The target is a bacterial SCP orthologue domain-containing protein from Actinomycetota.

Target sequence: MARRRIKQPDGAAAIAAVRASGLDSADEETLATASRYLLEELAERAPGNSVEVRVPPYGATQCIEGPRHTRGTPPNTVEMNPDTWFALATGELSWSQALAEAKVLASGTRADLSEVLPLF

Starting minibinder sequence: SELRRLIRAIQPFMLRKYEGNRERFYREVIRQFREEGEFDDLSDEELREILEEYWRRYEENYSYVR

Folding the sequences together gives this model.
């Protein structure tokens, strides 16, 4: 079960503020709050432990139902910076475009967020 | 801010490549920035200070989500 640490009004306000300013002008702490809230939303909508999504330096979560990784094999991971995460989660950037532009590092055969994005 | 600017410049494979080796991460990221012409306005020492703050947040927030 996904943990919710950021309350909906705070998360919604952070997302709205980043949208209003644009990513180029986004306040660092506002983007951090939006990034974490969106990770919590992902984990709630697609609960599971088969894929780890990392958005350094702000946070990470696990999502998507599926088999556990085998011993000694790296887990399915998706890694991106916060600007890319915000754009994917809000629909400004598609998953396929993010991969084509090398904005996302996806490792593992199940490291695919295309069916769970965008979130908003 | 200079931290925000750095966060935008760091690509995901940079962290993965040097996972578990903070000092190598600092050196190699600064080297790549110099090769690309990024952050010419900052000294190596200034960049290192910002990278240390980045790494502190990364460690704190990685624990937070899990």
């Amino acid at each position: 079960m996904a943990r919710r640490r950021i309350k909906q009004p705070d998360g919604a306000a952070a997302i709205a503020a980043v949208r209003a300013s644009g990513l180029d002008s986004a306040d660092e702490e506002t983007l951090a709050t939006a990034s974490r809230y969106l990770l919590e939303e992902l984990a709630e909508r697609a609960p599971g432990n088969s894929v780890e999504v990392r958005v350094p330096p702000y946070g990470a979560t696990q999502c998507i139902e599926g088999p556990r990784h085998t011993r000694g094999t790296p887990p399915n991971t998706v890694e991106m910076n916060p600007d890319t995460w915000f754009a994917l989660a809000t629909g400004e950037l598609s998953w396929s475009q993010a991969l084509a532009e090398a904005k996302v590092l996806a490792s593992g055969t199940r490291a695919d967020l295309s069916e769970v994005l965008p979130l908003f | 801010s200079e931290l925000r600017r750095l966060i935008r410049a760091i690509q995901p494979f940079m962290l993965r490549k040097y996972e578990g080796n903070r000092e190598r991460f600092y050196r190699e990221v600064i080297r790549q920035f110099r090769e690309e012409g990024e952050f010419d306005d900052l000294s190596d020492e200034e960049l290192r200070e910002i990278l240390e703050e980045y790494w502190r947040r990364y460690e704190e927030n990685y624990s937070y989500v899990r």

All structures and binding effects described here are predicted by computation, and none has been measured.

Trial 1 makes R57Q, Y62V and V65F in the starting binder. R57, in helix 4, forms salt bridges with target E28 and E29. Y62 hydrogen-bonds to target E52 and lies against R54 and A60, while V65, in the tail, rests on target A60. The set deserves attention because it improves predicted binding, and it becomes the current lead. Q57 only grazes the target, V62 keeps contact with A60, and F65 covers target A60 and T61. The phenyl ring may cover this strand well enough to offset the lost polar bonds, although no substitution is tested alone.

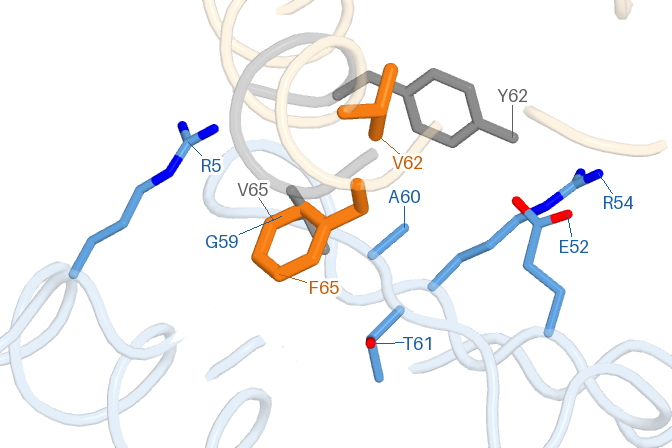
V65F and Y62V near target E52, R54, A60 and T61, with old side chains in gray, new ones in orange and target residues in blue. Here and below, any dashes link polar atoms that lie close in one sampled model; the description keeps to bonds found in a majority of the models.

Trial 2 combines S1A and R8H. The binder's S1 hydrogen-bonds to target E28, and R8, in helix 1, forms salt bridges with target D24 and D83. Judged against the current lead, the variant's predicted hold is much looser. A1 loses the bond, and H8 reaches only D83. Histidine is shorter than arginine and mostly uncharged, so it probably serves this acidic patch poorly, though the missing serine hydroxyl may also matter.

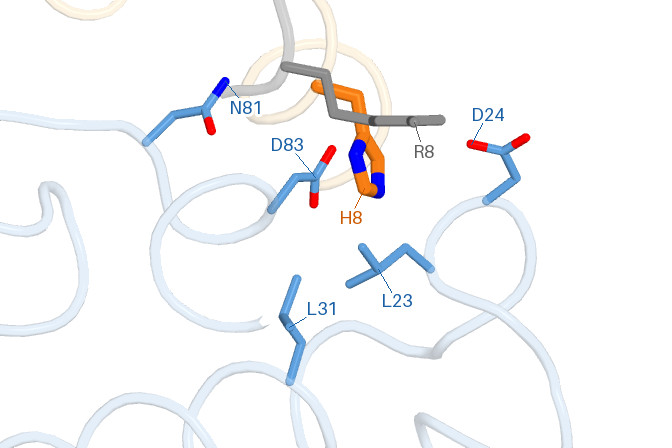
R8H with target L23, D24, L31, N81 and D83.

Trial 3 makes R22A in helix 3, where the arginine has no lasting contact with the target. Placed in the current lead, it shifts predicted binding strongly for the better and is carried forward. A22 is also clear of the target, but binder R4 gains a hydrogen bond to the backbone of target A26, and M14 settles against target T77. The benefit appears indirect, perhaps because alanine favors the helix or because a positive charge is removed.

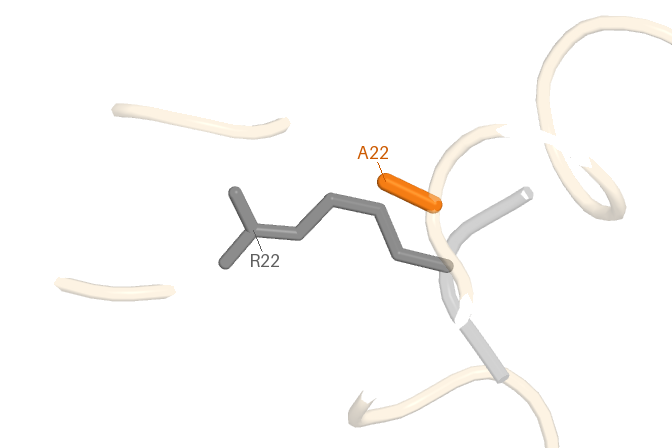
R22A, with no target residue near enough to draw.

Trial 4 introduces K17R, Q32E and E49R in helices 2, 3 and 4, replacing residues that do not engage the target. The combination is instructive because it severely impairs predicted binding, and it is dropped. The new residues make no contacts either, yet the binder's R4 bond to target A26 and M14 contact with target T77 disappear. Altered surface charge could be responsible, but the contacts offer no direct explanation.

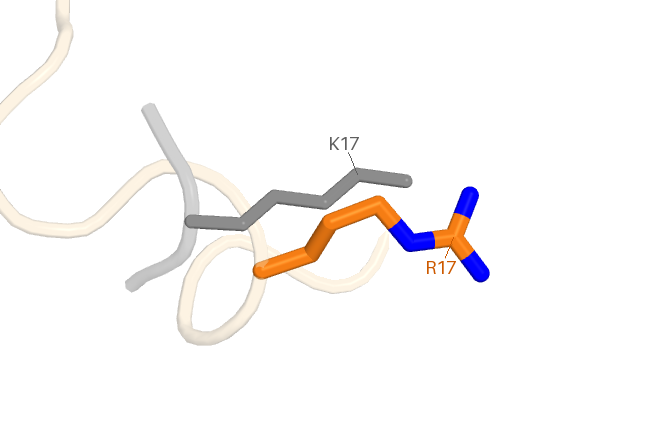
K17R, with no target residue within drawing range.

Trial 5 makes A9V, F13S and V29T. Of the old binder residues, only F13 in helix 2 engages the target, through a backbone hydrogen bond to E79. Compared with the current lead, the variant's modelled grip is looser. S13 merely brushes target L105, and its neighbor M14 leaves target T77 and L105. Helix 2 may sit less snugly, although any of the substitutions could be the cause.

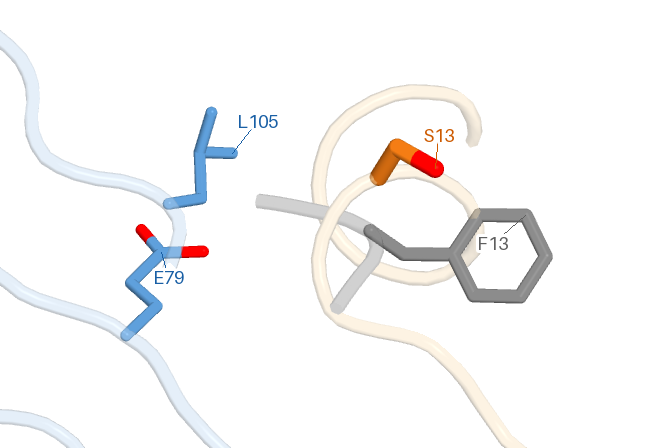
F13S with target E79 and L105.

Trial 6 combines I10V, L15H and E19K. Binder I10 grazes target N81, L15 lies against target P56 and bonds to E79 through its backbone, and E19 forms a salt bridge with target R54. In the current lead, these changes shift predicted binding very unfavorably. V10 and K19 lose touch with the target, and H15 lies against L105 instead. Plausibly, histidine is a poor substitute for leucine against the nonpolar proline ring, and lysine brings the wrong charge for R54.

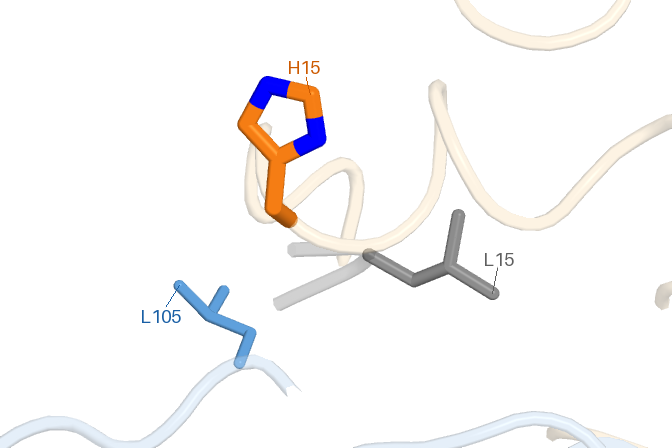
L15H with target L105, the old binder superimposed on the new pose.

Trial 7 makes E28N and E35R in the binder's helix 3, where neither glutamate engages the target. The pair merits a look because it weakens predicted binding, and it is not kept. Both new side chains stay off the interface, while binder L3 loses target E28 and F65 loses target T61. Asparagine's low helix propensity may contribute, but the contacts do not establish a cause.

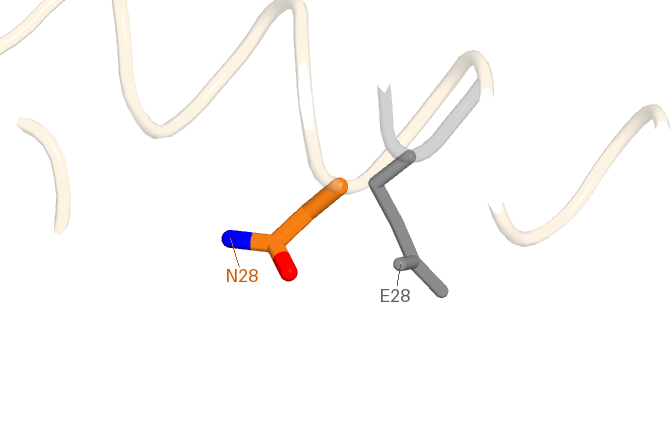
Binder E28N, with no target residue close enough to show.

Trial 8 introduces K17Q, E38K and Q57E. Binder K17 and E38 are away from the interface, and Q57 rests on target P57. Relative to the current lead, the computed hold is far looser. The variant cannot be placed reliably on the target, so its contacts are unknown. One possibility is repulsion between E57 and target E28 and E29, which paired with the original arginine at this position.

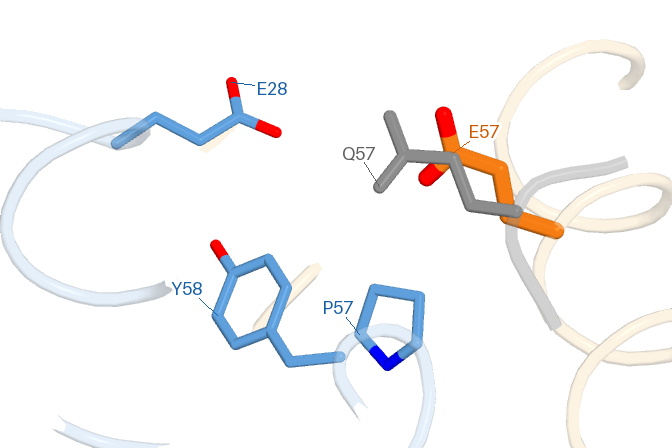
Q57E with target E28, P57 and Y58.

Trial 9 makes M14Q, V62Y and F65V, the latter two restoring starting residues. Binder M14 lies against target T77, E79 and L105, V62 against target R54, P57 and G59, and F65 across target E52 and A60 through Q62. Applied to the current lead, the set moves predicted binding sharply for the worse. Q14 retains only L105, and neither Y62 nor V65 holds a contact. This supports a compact residue at 62 paired with a ring at 65, though M14Q shares the possible blame.

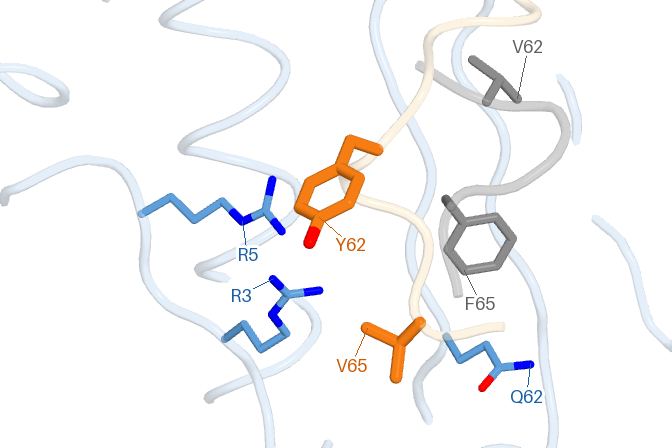
V62Y and F65V with target R3, R5 and Q62, the old binder overlaid on the new pose.

Trial 10 pairs Q11D with V29T. Binder Q11, in the loop before helix 2, grazes target A102, and V29 makes no contact. The pair is of interest because it improves predicted binding, and both substitutions enter the current lead. Neither new residue engages the target, but binder P12 now nestles against target P56, M80 and N81, while M14 withdraws from T77 and L105. Aspartate often caps the start of a helix and may reposition the proline. V29T also appeared in the weaker trial 5 variant, which hints at Q11D without isolating it.

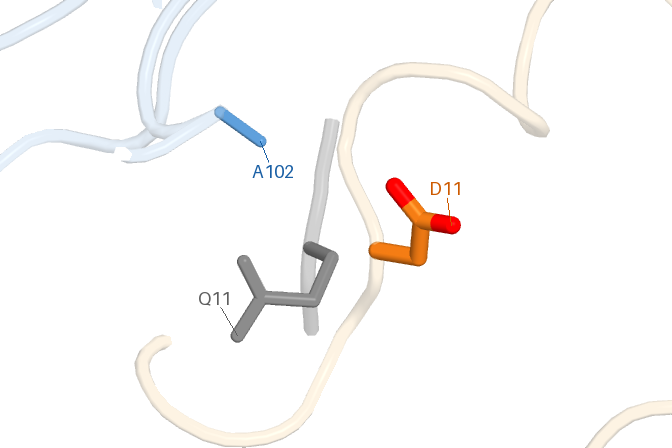
Q11D with target A102.

Trial 11 makes A9V, F13S and M14A. Binder F13 now lies against target E79, V104 and L105, whereas A9 and M14 are off the interface. Judged against the current lead, the predicted hold is neither firmer nor looser, and the lead stays as it is. S13 keeps contact with L105, and V9 and A14 make none. The ring at 13 thus seems dispensable in this setting, despite the surface it covers.

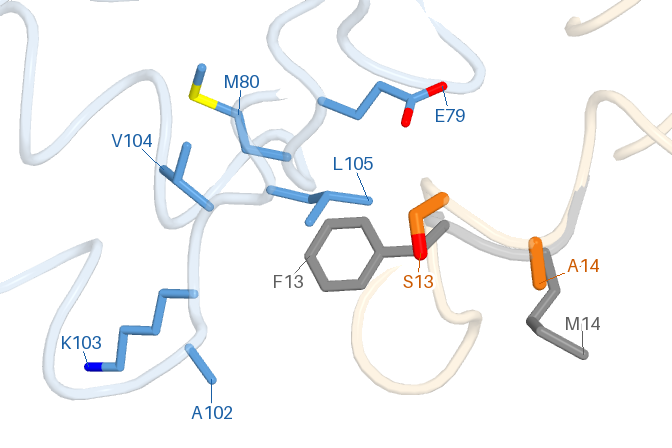
F13S and M14A with target E79, M80 and A102 through L105.

Trial 12 combines E35R, E36Q and S63R. The binder's two helix 3 glutamates do not engage the target, and S63 in helix 4 just reaches target R54. Placed in the current lead, the set shifts predicted binding favorably and is retained. R35 and Q36 remain clear, R63 still only skims R54, and binder F65 gains contact with target E52. The contacts explain little of the gain. E35R was also part of the weaker trial 7 variant, so its own contribution is uncertain.

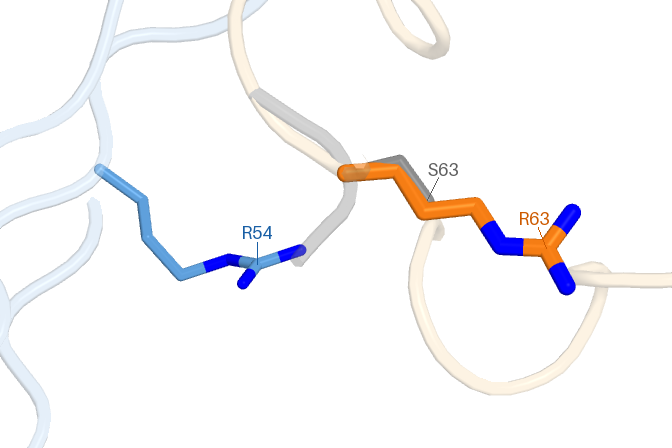
S63R with target R54.

Trial 13 introduces F13I, Q57M and V62T. Binder F13 covers target E79, A102, V104 and L105, Q57 rests on target P57, and V62 meets target R54, P57 and G59. The set is worth examining because it greatly impairs predicted binding, and it is discarded. I13 hardly reaches L105, M57 adds target Y58, and T62 slides to target G59 and A60. Binder P12 also leaves target P56 and N81. Since serine at 13 was tolerated in trial 11, losing the ring alone is an unlikely explanation, and a broader shift in fit may be responsible.

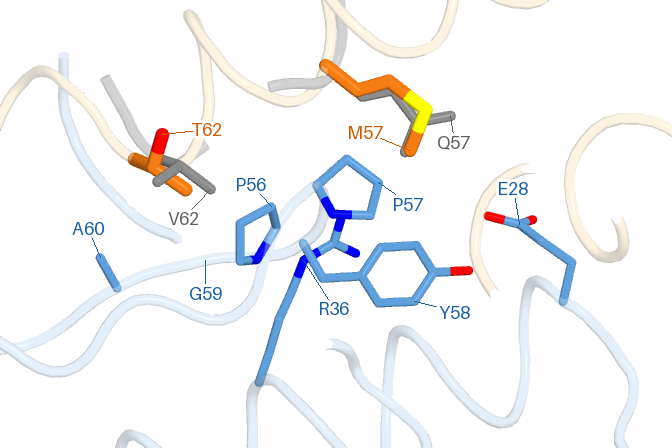
V62T and Q57M with target E28, R36 and P56 through A60.

Trial 14 makes R16N, N61K and R66N. Binder R16 lies against target R54 despite their like charges, N61 hydrogen-bonds to the backbone of target P57 and touches target Y58, and R66 is free. Against the current lead, the variant's expected hold is much looser. N16 moves to target L105, K61 and N66 make only glancing contacts, and binder E19 loses its salt bridge to R54. Lysine probably cannot reproduce the short amide's backbone bond, and any relief of repulsion at 16 fails to compensate.

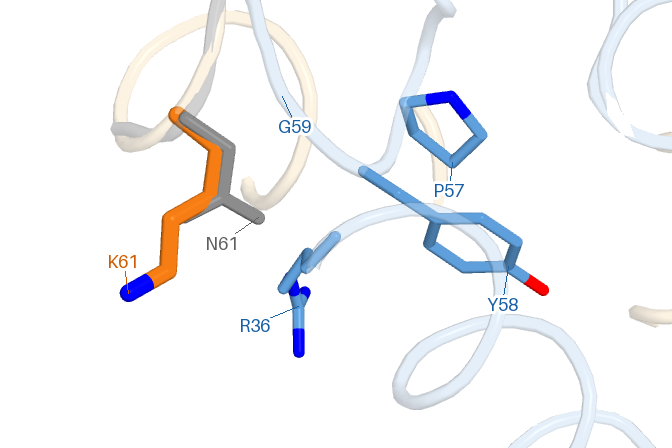
N61K with target R36, P57, Y58 and G59.

Trial 15 makes L15R alone, replacing the helix 2 leucine that rests on target P56. In the current lead, it shifts predicted binding heavily for the worse. R15 still touches P56 and gains a salt bridge with target E79, but its charge lies close to target R54, and binder P12 leaves P56 and N81. The site appears to prefer a modest nonpolar side chain, consistent with the histidine variant in trial 6.

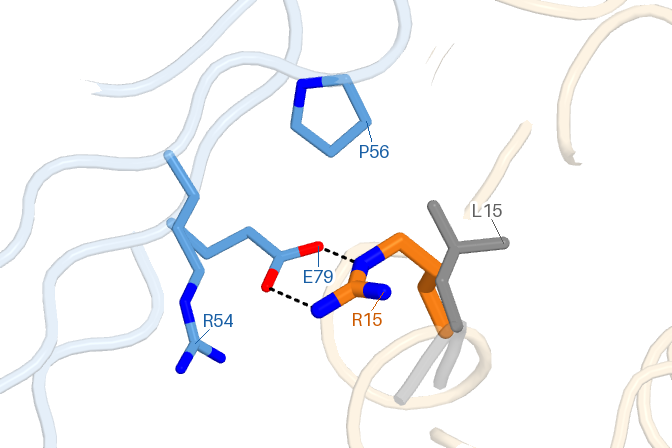
L15R with target R54, P56 and E79.

Trial 16 combines R4N, L15Y and F65N. Binder R4 forms a salt bridge with target D83, bonds to the backbone of target L23 and lies along target E28 and L31. L15 rests on target P56, and F65 spans target E52 and A60 through Q62. The set repays study because it markedly impairs predicted binding. N4 bonds to the backbone of target A26 but loses D83, Y15 adds a hydrogen bond to target E79, and N65 only skims A60. The new bonds probably cannot replace the lost charge pairing and aromatic coverage.

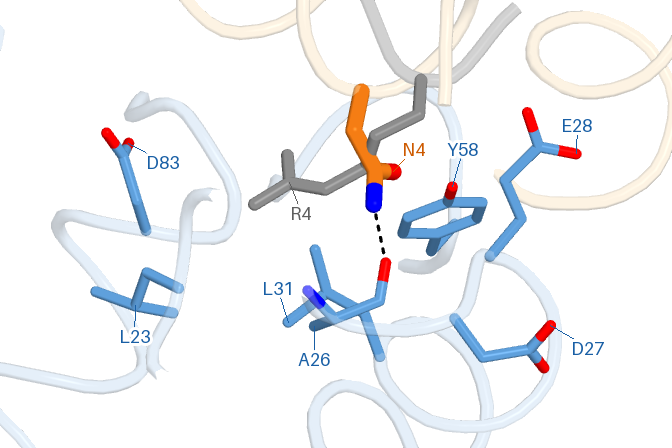
R4N with target L23, A26, E28, L31 and D83.

Trial 17 introduces R4L, V62W and R66W. Binder R4 ties helix 1 to target L23 and D83, V62 sits against target R54, P57 and G59, and R66 makes no contact. Measured against the current lead, the predicted grip is far looser. L4 keeps only target E28, W62 leaves the surface, and W66 brushes target R3 and A60. Leucine cannot supply arginine's polar bonds, and tryptophan may be too bulky at 62, as the tyrosine variants also suggest.

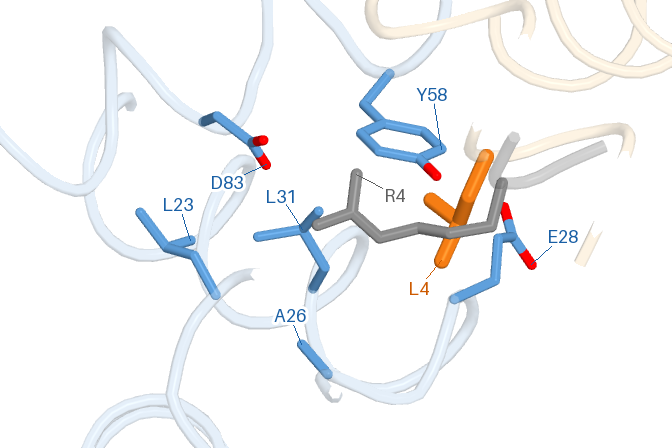
R4L with target L23, E28, L31 and D83.

Trial 18 makes L3R in helix 1, where the leucine lightly touches target E28. Placed in the current lead, it shifts computed binding very unfavorably. R3 forms a salt bridge with E28, but binder R4 loses its contact with that residue, and P12 leaves target P56 and N81. The new ion pair may come at the cost of seating the rest of the binder.

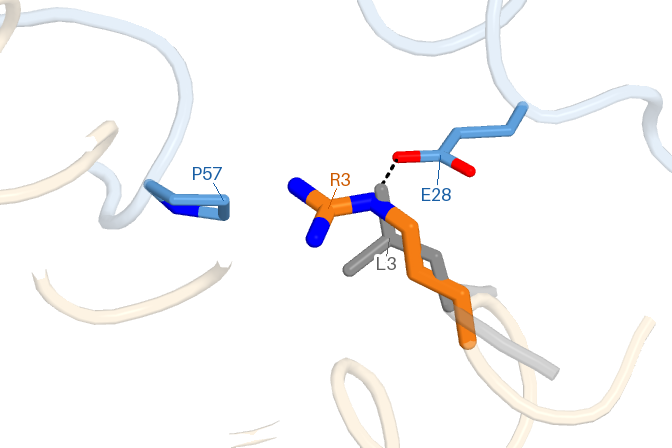
L3R with target E28 and P57.

Trial 19 makes S1L, replacing the binder's N-terminal serine, which grazes target E28. The substitution is notable because it greatly weakens predicted binding, and it is not adopted. L1 makes no lasting contact, and the rest of the interface looks unchanged. Serine may stabilize the start of helix 1, which would fit the trial 2 variant carrying S1A, but the contacts do not account for so large an effect.

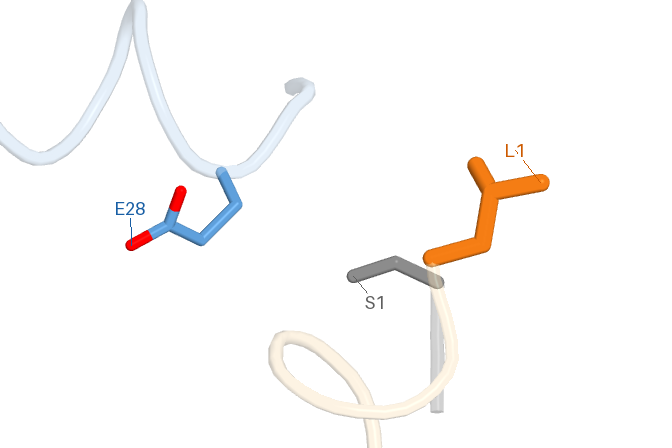
S1L with target E28.

The best design is the one from trial 12, which carries Q11D, R22A, V29T, E35R, E36Q, R57Q, Y62V, S63R and V65F. Its interface is modelled with confidence, and its predicted binding is far better than that of the starting binder.

Final sequence: SELRRLIRAIDPFMLRKYEGNAERFYRETIRQFRRQGEFDDLSDEELREILEEYWRQYEENVRYFR

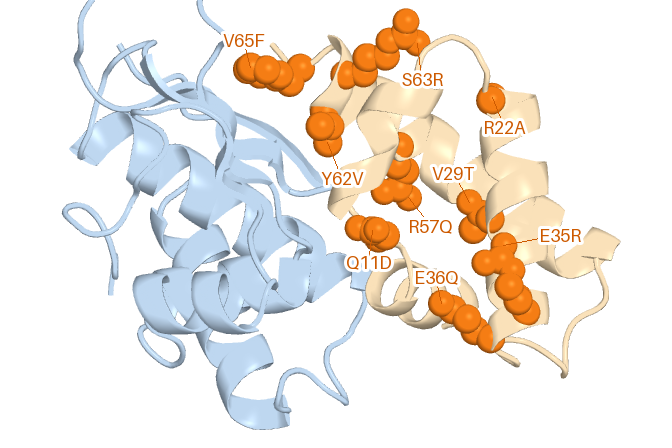
The final complex, with the target in pale blue, the binder in pale orange and side chains that differ from the start as orange spheres.

The predictions favor a binder with long, positive side chains at 4 and 8, where arginines meet the target's acidic D83 and D24. In the center they favor nonpolar contact, with binder P12 and L15 against target P56. Binder I7 and Y54 also rest on target P57, and binder Y58 on P56, although these positions are never varied. Binder E19 supplies a negative partner for target R54. Toward the C-terminus, the preferred combination is a neutral glutamine at 57, a short amide at 61 for the target backbone, a compact valine at 62 and an aromatic ring at 65 across target A60 through Q62. Much of this evidence comes from grouped substitutions. Position 13 appears more forgiving, while serine at 1 and alanine at 22 matter despite little or no contact.

The predictions disfavor arginine at 3 or 15, leucine at 1 and, less certainly, bulky rings at 62 or a negative charge at 57. Above all, they discourage adding a salt bridge where it unseats P12 and the nonpolar center of the interface.